# A minibinder for a Bacillota RNA methyltransferase protein

A phenylalanine stands out from a helix on the target, an RNA 2'-O ribose methyltransferase substrate binding domain-containing protein from Bacillota. The site around it mixes hydrophobic side chains with polar loops and charged edges. All structures and binding effects here, however plausible, are computed rather than measured.

Target sequence: MKSINYPEKTINKLESSIISSRNNEKLKYLRKLRTKSFRDSENLFYTEGTKLFSEALQSNLVFRQIFLTNEWYASQNDDTKDSIAFLTTIGVSVFMVDTEIFNSISTLHQSEGIICIIRKIEFKQTDYTSYIFLDDVQDPYNVGTIIRTADAAGIDCVITSMKTADIYNEKVLRGSMGSVFHIPVHQVASLPEYALTLKKSNVKIIGTSLNGESLWQRQPINKPFGIVMGNESQGMTLEMAELCDILLKIPILGSAESLNVSTAAGIIMYDILRDNYLTE

Starting binder, 92 residues: MEKAKMYPAEISEKGLKIDIKEVKFIKDGKVYISDVIVEYKGKKYEGNASISQDLDGEIAYVLELEEPDGEIVKIPLSWEVVLKFASNLEIE

Predicted starting complex, target first:
Amino acid sequence: MKSINYPEKTINKLESSIISSRNNEKLKYLRKLRTKSFRDSENLFYTEGTKLFSEALQSNLVFRQIFLTNEWYASQNDDTKDSIAFLTTIGVSVFMVDTEIFNSISTLHQSEGIICIIRKIEFKQTDYTSYIFLDDVQDPYNVGTIIRTADAAGIDCVITSMKTADIYNEKVLRGSMGSVFHIPVHQVASLPEYALTLKKSNVKIIGTSLNGESLWQRQPINKPFGIVMGNESQGMTLEMAELCDILLKIPILGSAESLNVSTAAGIIMYDILRDNYLTE
Amino acid sequence: MEKAKMYPAEISEKGLKIDIKEVKFIKDGKVYISDVIVEYKGKKYEGNASISQDLDGEIAYVLELEEPDGEIVKIPLSWEVVLKFASNLEIE
């Protein structure tokens, strides 16, 4: 990849004004974004690490600020250095941070030396034919994994309840490995009301129950459909369970009492999508 | 306001072709370009343009082109196009 002259000009500017205190106002602002309420009020979130930086660029997200270490920058290829330089040219604030200070504010065990503040994503509402509903799924890792799996499976969108872990929580972003930037995710005030609206449009609502029909002996399920995944401990809320047109169970042939919710989601998603894949 | 230089360049990818003759300057987070010819979705546009991040709009990266008659055209840019532009830009 072609390197251009202004990456060197950019790095020289950054090195002349290194942030060297945890009490710097820009780092204080960054740390406030750890809470959902501040992210919501600012309409911003942040990411850590090279992978999410690359995914955000390729998803054409709107960057506001970037914090990086000299070590991270020096280790990057020409494309990444060009990217940083261009972002500064078009007005993104880029700050170099002393490595020890950066490590002290990082939420990672092994800091990667880059943090980006990014505007929240506005996904356009379109005509979806496959949905995953997260009904109070509270563990951020499960939320991230389900989103990643839904993206991989070609599910059109994910709908989250208010008690579901916020998709801009750093653990969700990390667990999704960039999928939160690709697949539409919509948080709704009332998941049952949203699902009821979809039922009026002939979307089949599918849930899980110990008394449900075996996944392996069920009738085919054609698009459009929505699959409900419930809370890790409590399962689906009563309101969502009452809206399900179909209740399924995953056969458990061993001694385990249940599956992790993200594992169950993956099994159900791919089994149902196979019905639609083979008929096309 | 920073002065910038770019030799005449053609940037192309599927459905988009941009022919740039001269970059004028950078101001307020925008790169101003004169005498740009753009082919986009089968239509040809010519005029003065700017490239920026659209902080308030639905499009992250845009080329805004003013045709000689004063019509404004907004053309969305992918990151790949932006990177090709950036690789040919020289800040004075």

Each step is compared with the parent sequence, the best design up to that point.

## The centre of the site and the patch at target I90

Step 1 combines Q to L at position 53, D to E at 54, D to H at 56 and W to F at 79. Binder Q53 lies against target V62 and I90 and hydrogen bonds to the F63 backbone. Binder D54 grazes target V62 and R119, and D56 grazes R119. Binder W79 rests on target L57 and S83, its backbone hydrogen bonded to N60.

Predicted effect on affinity: strongly detrimental. No reliable pose emerges, and the parent sequence stays. Leucine cannot make glutamine's side-chain hydrogen bond and phenylalanine covers less surface than tryptophan, but no single change can be blamed.

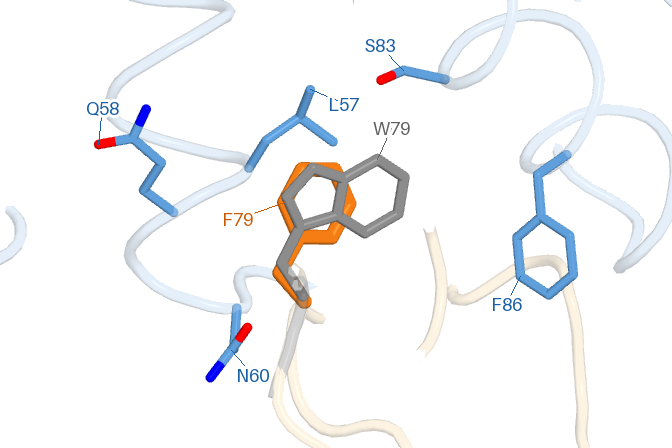
W to F at position 79, laid onto the earlier pose near target L57, N60 and S83, with the old side chain gray, the new one orange and target residues blue. Dashes in these pictures mark polar contacts in a single prediction; the description keeps to bonds found in a majority of the models.

Step 2 changes G to V at position 29, a loop residue that brushes target T89, I90 and G91. If valine is introduced, the computed verdict for binding is impairment, and it is dropped. The complex has no dependable arrangement. A branched side chain may crowd this spot or strain the loop.

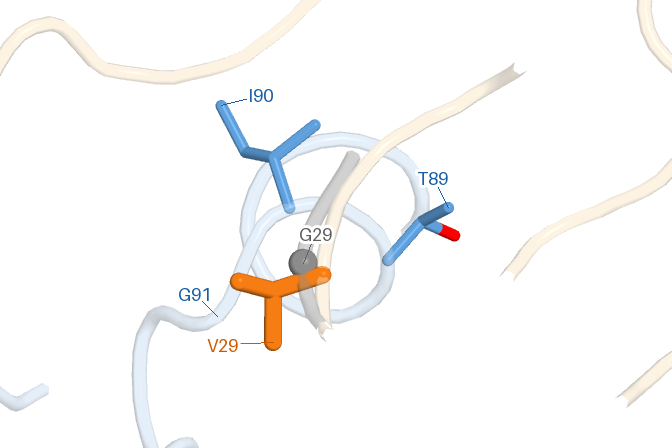
G to V at position 29, beside target T89, I90 and G91.

## The charged edges at target D79 and K9

Step 3 changes L to D at position 83, where the binder's helix leans on target D79. In silico, this should leave affinity about where it is, so leucine stays. The aspartate only skims target S83. Elsewhere, binder E92 gains a backbone hydrogen bond to target K9, and binder E58 loses its salt bridge to target K124. These shifts may offset each other, or the leucine may contribute little.

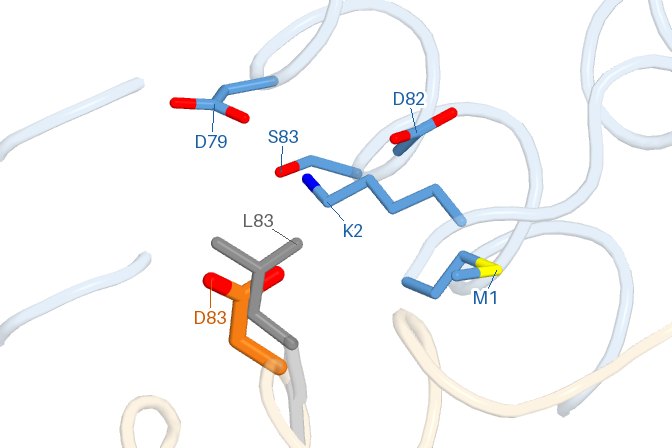
L to D at position 83, near target D79, D82 and S83.

Step 4 changes E to R at position 92, the binder's C-terminus, which has only glancing contact with target K9. If we introduce arginine, we expect essentially steady binding, and the parent sequence stands. Binder R92 makes a backbone hydrogen bond to target K9. That bond needs no particular side chain, which may explain the indifference to charge.

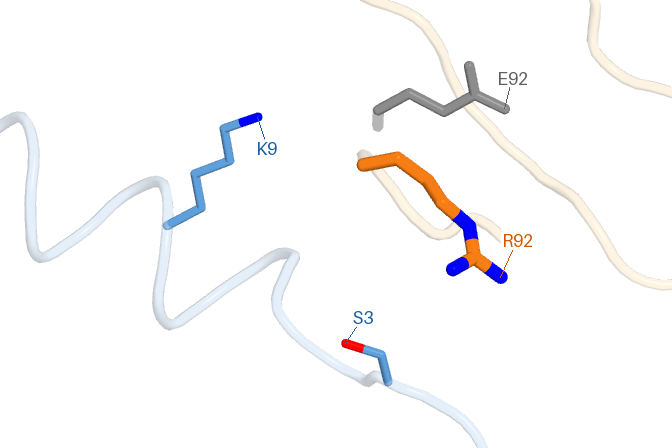
E to R at position 92, near target S3 and K9.

## Around target N60 and I90

Step 5 changes Y to L at position 61, where the binder's ring lies against target N60 and I90. In this binder, leucine is predicted to impair binding and is not kept. The binder cannot be placed with confidence. Tyrosine's broad ring probably spans these polar and hydrophobic neighbours in a way that leucine cannot.

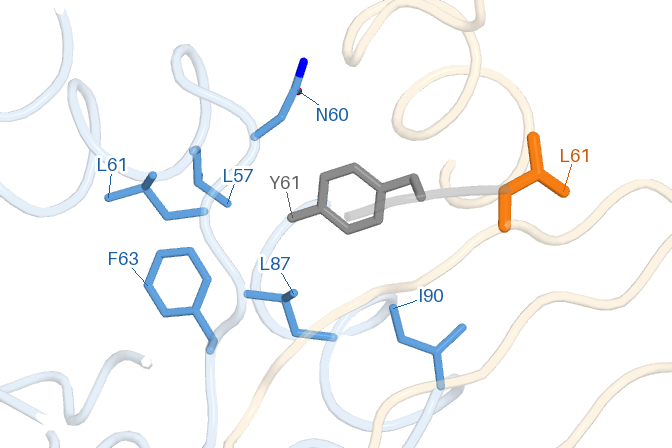
Y to L at position 61, laid onto the earlier pose near target N60, L87 and I90.

Step 6 changes G to S at position 29, again the glycine lightly touching target T89, I90 and G91. Modelled effect on affinity: beneficial, and serine enters the parent sequence. Binder S29 settles against target I90, while binder E2 gains a salt bridge to target K9. Serine seems small enough to add contact where valine may not fit.

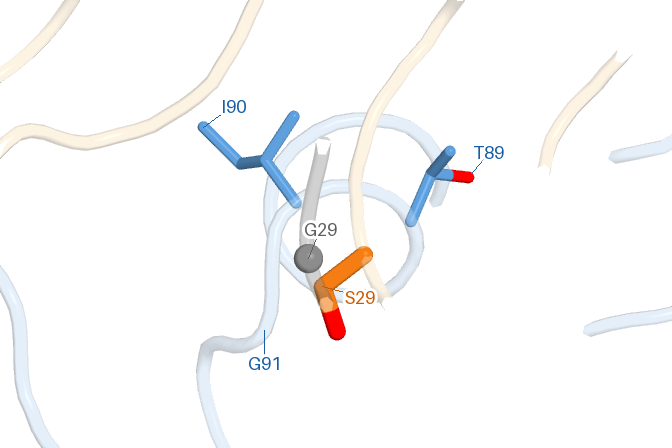
G to S at position 29, beside target T89, I90 and G91.

## The acidic patch and the target's N-terminal helix

Step 7 changes S to L at position 87, a helix residue just within reach of target D82. With leucine, the predicted verdict is severe impairment, so serine stays. No credible pose is found. A likely reason is that a hydrophobic group beside target D79 and D82 displaces water without offering those carboxylates a partner.

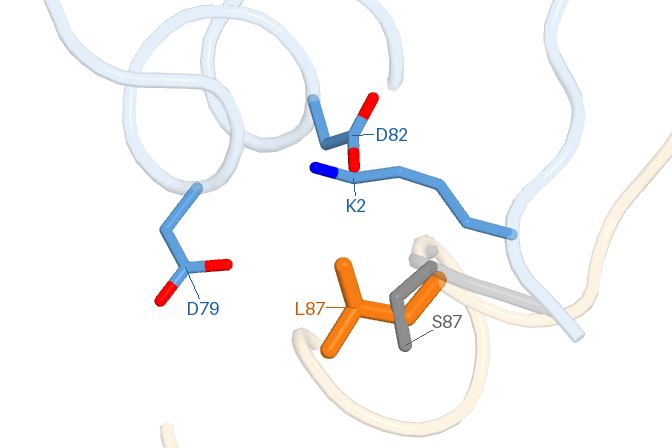
S to L at position 87, near target K2, D79 and D82.

Step 8 changes E to D at position 2, the binder's salt-bridge partner for target K9. In silico, this should lower affinity, and it is set aside. Binder D2 keeps no lasting contact with the target. Aspartate has the same charge but is one methylene shorter, so reach appears to matter.

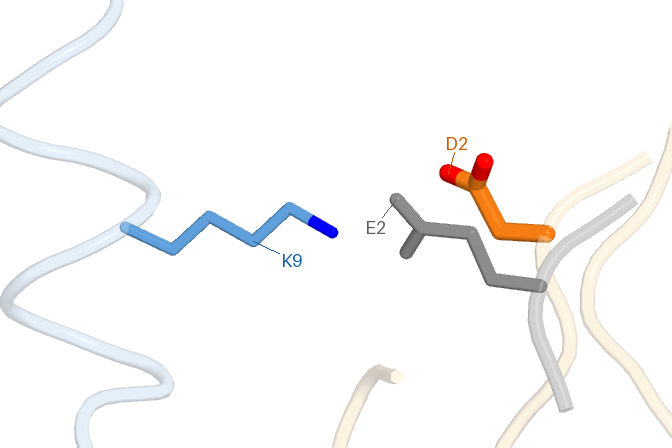
E to D at position 2, near target K9.

## Across the central face

Step 9 combines S to Y at position 29, E to D at 58, W to I at 79 and V to Y at 82. Binder S29 touches target I90, and binder E58 now sits near the like charge of target E122. Binder W79 contacts target L57, S83 and N60, while binder V82 meets F86, the prominent target phenylalanine.

If we introduce this set, we expect far looser binding, and none of it is kept. The pose becomes uncertain. The tyrosines may overfill close contacts and isoleucine may leave a gap, though their effects cannot be separated.

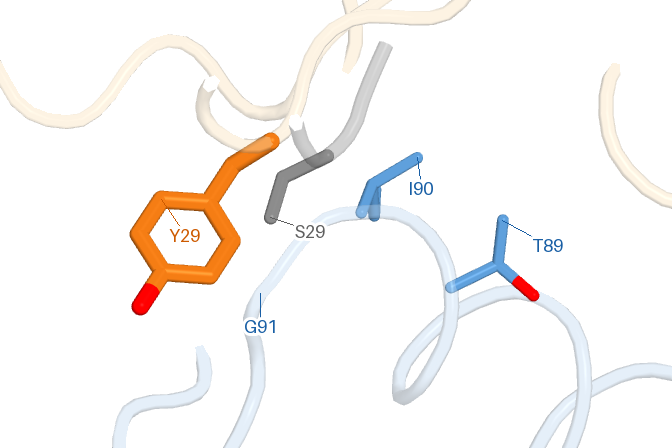
S to Y at position 29, beside target T89, I90 and G91.

Step 10 changes A to V at position 60, whose methyl group nestles against target N60 and V62. Valine is predicted to impair binding greatly, so alanine remains. The complex again lacks a trustworthy pose. The binder loop probably runs too close to the target to take a larger side chain.

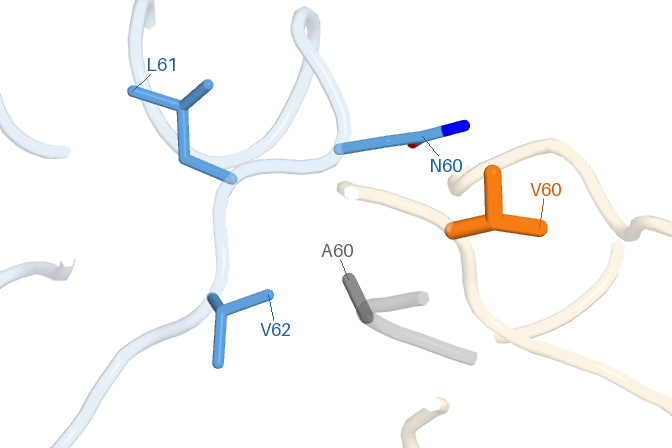
A to V at position 60, against target N60, L61 and V62.

## The carboxylates at target E122 and D79

Step 11 changes E to N at position 58, the binder carboxylate close to target E122. Expected effect on affinity: beneficial, and the change is carried forward. Binder N58 lies against target E122, and binder L55 gains contact with target R64. A neutral amide likely relieves the repulsion and lets the loop settle.

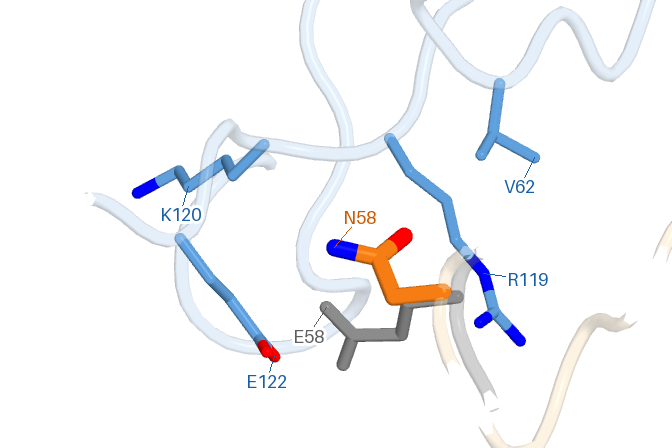
E to N at position 58, near target R119, K120 and E122.

Step 12 changes S to K at position 87, the serine that grazes target D82. If lysine is introduced, the computed verdict is improvement, and it joins the parent sequence. Binder K87 forms a salt bridge with target D79. The contrast with leucine suggests that this acidic patch accepts a larger residue when it brings a complementary charge.

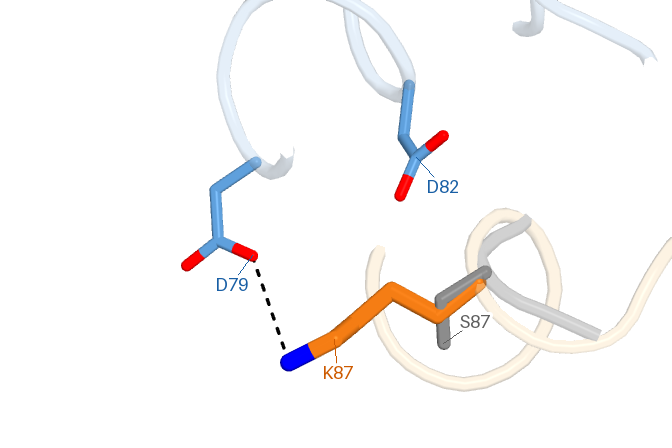
S to K at position 87, near target D79 and D82.

## The binder's strands and the approach to target N60

Step 13 combines L to V at position 16, I to L at 18, E to L at 67 and S to D at 78. The first three lie in binder strands without sustained target contact, while binder S78 brushes target N60. In silico, the set should raise affinity, and all four changes are kept.

Binder D78 hydrogen bonds to target N60, and the strand residues remain off the interface. Binder F85 gains contact with target F86, while binder A86 loses contact with target D82. Pairing a carboxylate with an amide is a plausible source of the gain, but the strand changes may also contribute.

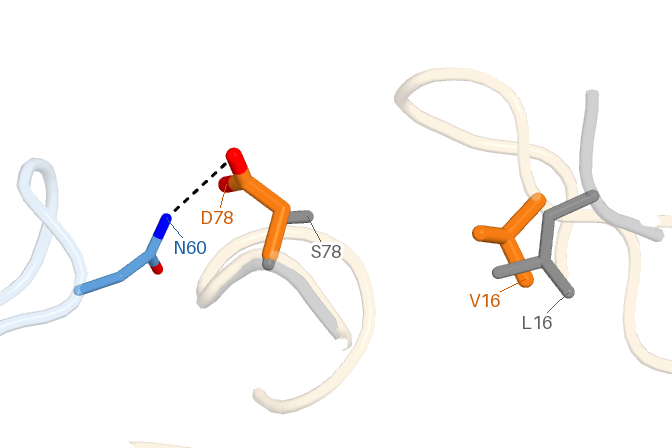
S to D at position 78 and L to V at position 16, with target N60 drawn.

Step 14 changes V to L at position 36, a strand residue with no persistent target contact. If we introduce leucine, we expect looser binding, so valine stays. Binder L36 is also off the interface. The contacts do not explain the result, though a disturbance of the binder's fold is possible.

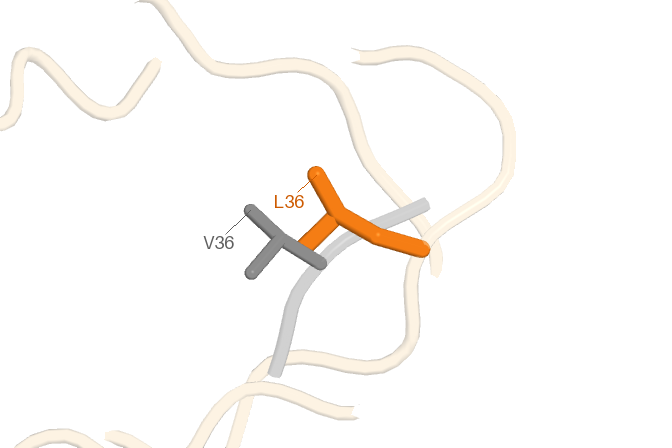
V to L at position 36, with no target residue close enough to draw.

Step 15 changes E to S at position 46, another strand residue away from the target. Serine is predicted to have no appreciable effect on binding, and the parent sequence is unchanged. Binder S46 makes no lasting target contact either, consistent with a position that matters little to recognition.

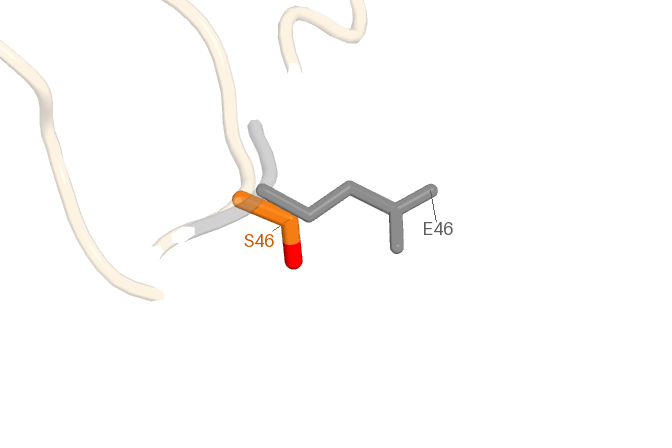
E to S at position 46, with no target residue close enough to draw.

## The binder's N-terminal strand

Step 16 changes E to P at position 2, where the glutamate now forms a salt bridge with target K13. Predicted effect on affinity: detrimental, so glutamate stays. Binder P2 has no stable target contact, and binder V31 loses touch with target F86. As with aspartate, the missing salt bridge is a likely cause, and proline may also distort the strand.

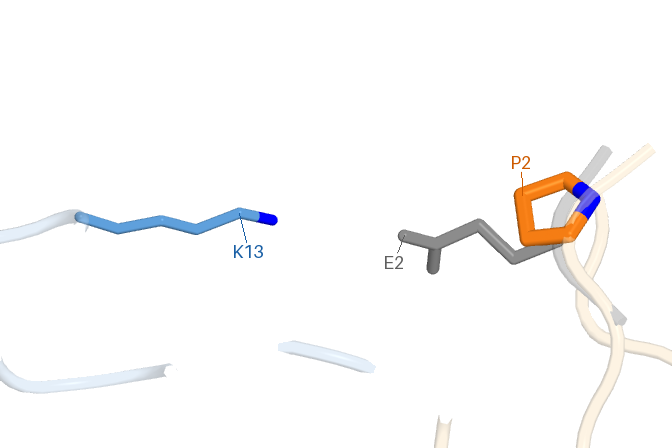
E to P at position 2, near target K13.

## What this target wants from a binder

The best design comes from step 13. It carries V16, L18, S29, N58, L67, D78 and K87, has a confidently modelled interface, and is predicted to bind far better than the start.

Final sequence: MEKAKMYPAEISEKGVKLDIKEVKFIKDSKVYISDVIVEYKGKKYEGNASISQDLDGNIAYVLELELPDGEIVKIPLDWEVVLKFAKNLEIE

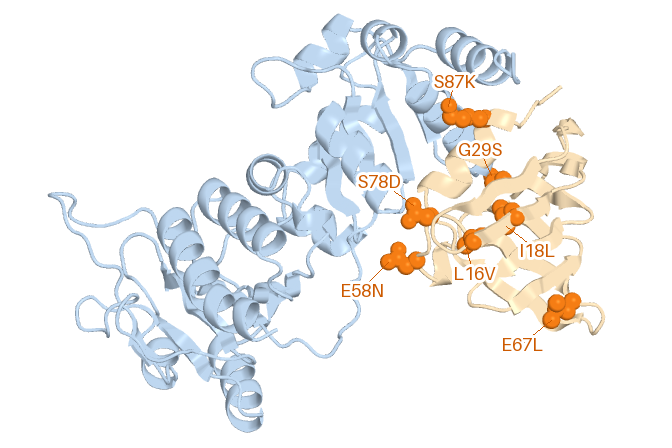
The final complex, with the target pale blue, the binder pale orange and side chains that differ from the start as orange spheres.

The predictions favor a hydrophobic cradle around target F86, formed here by binder V31, I51, V82, F85, A86 and L89. Next to it, binder Y61 lies against target N60, L87 and I90, and binder W79 covers L57 and S83. Large aromatics appear suited to both positions, though W79 is only ever replaced alongside other changes. The close approaches favor small residues: serine at binder position 29 and alanine at 60.

Around this core, the predictions favor well-matched polar groups. Binder E2 reaches target K9 or K13, K87 pairs with target D79, and neutral N58 ends up hydrogen bonded to target E122. Binder Q53 bonds to the target F63 backbone, D78 to target N60, and the backbone of L55 to target R119. Binder positions 46, 83 and 92 tolerate the changes tried.

The predictions argue against extra bulk at binder positions 29 and 60, an aliphatic replacement for Y61, a hydrophobic residue at 87, a negative charge at 58 and a shorter or uncharged residue at 2. Position 36 shows that even a conservative change away from the interface can cost predicted affinity.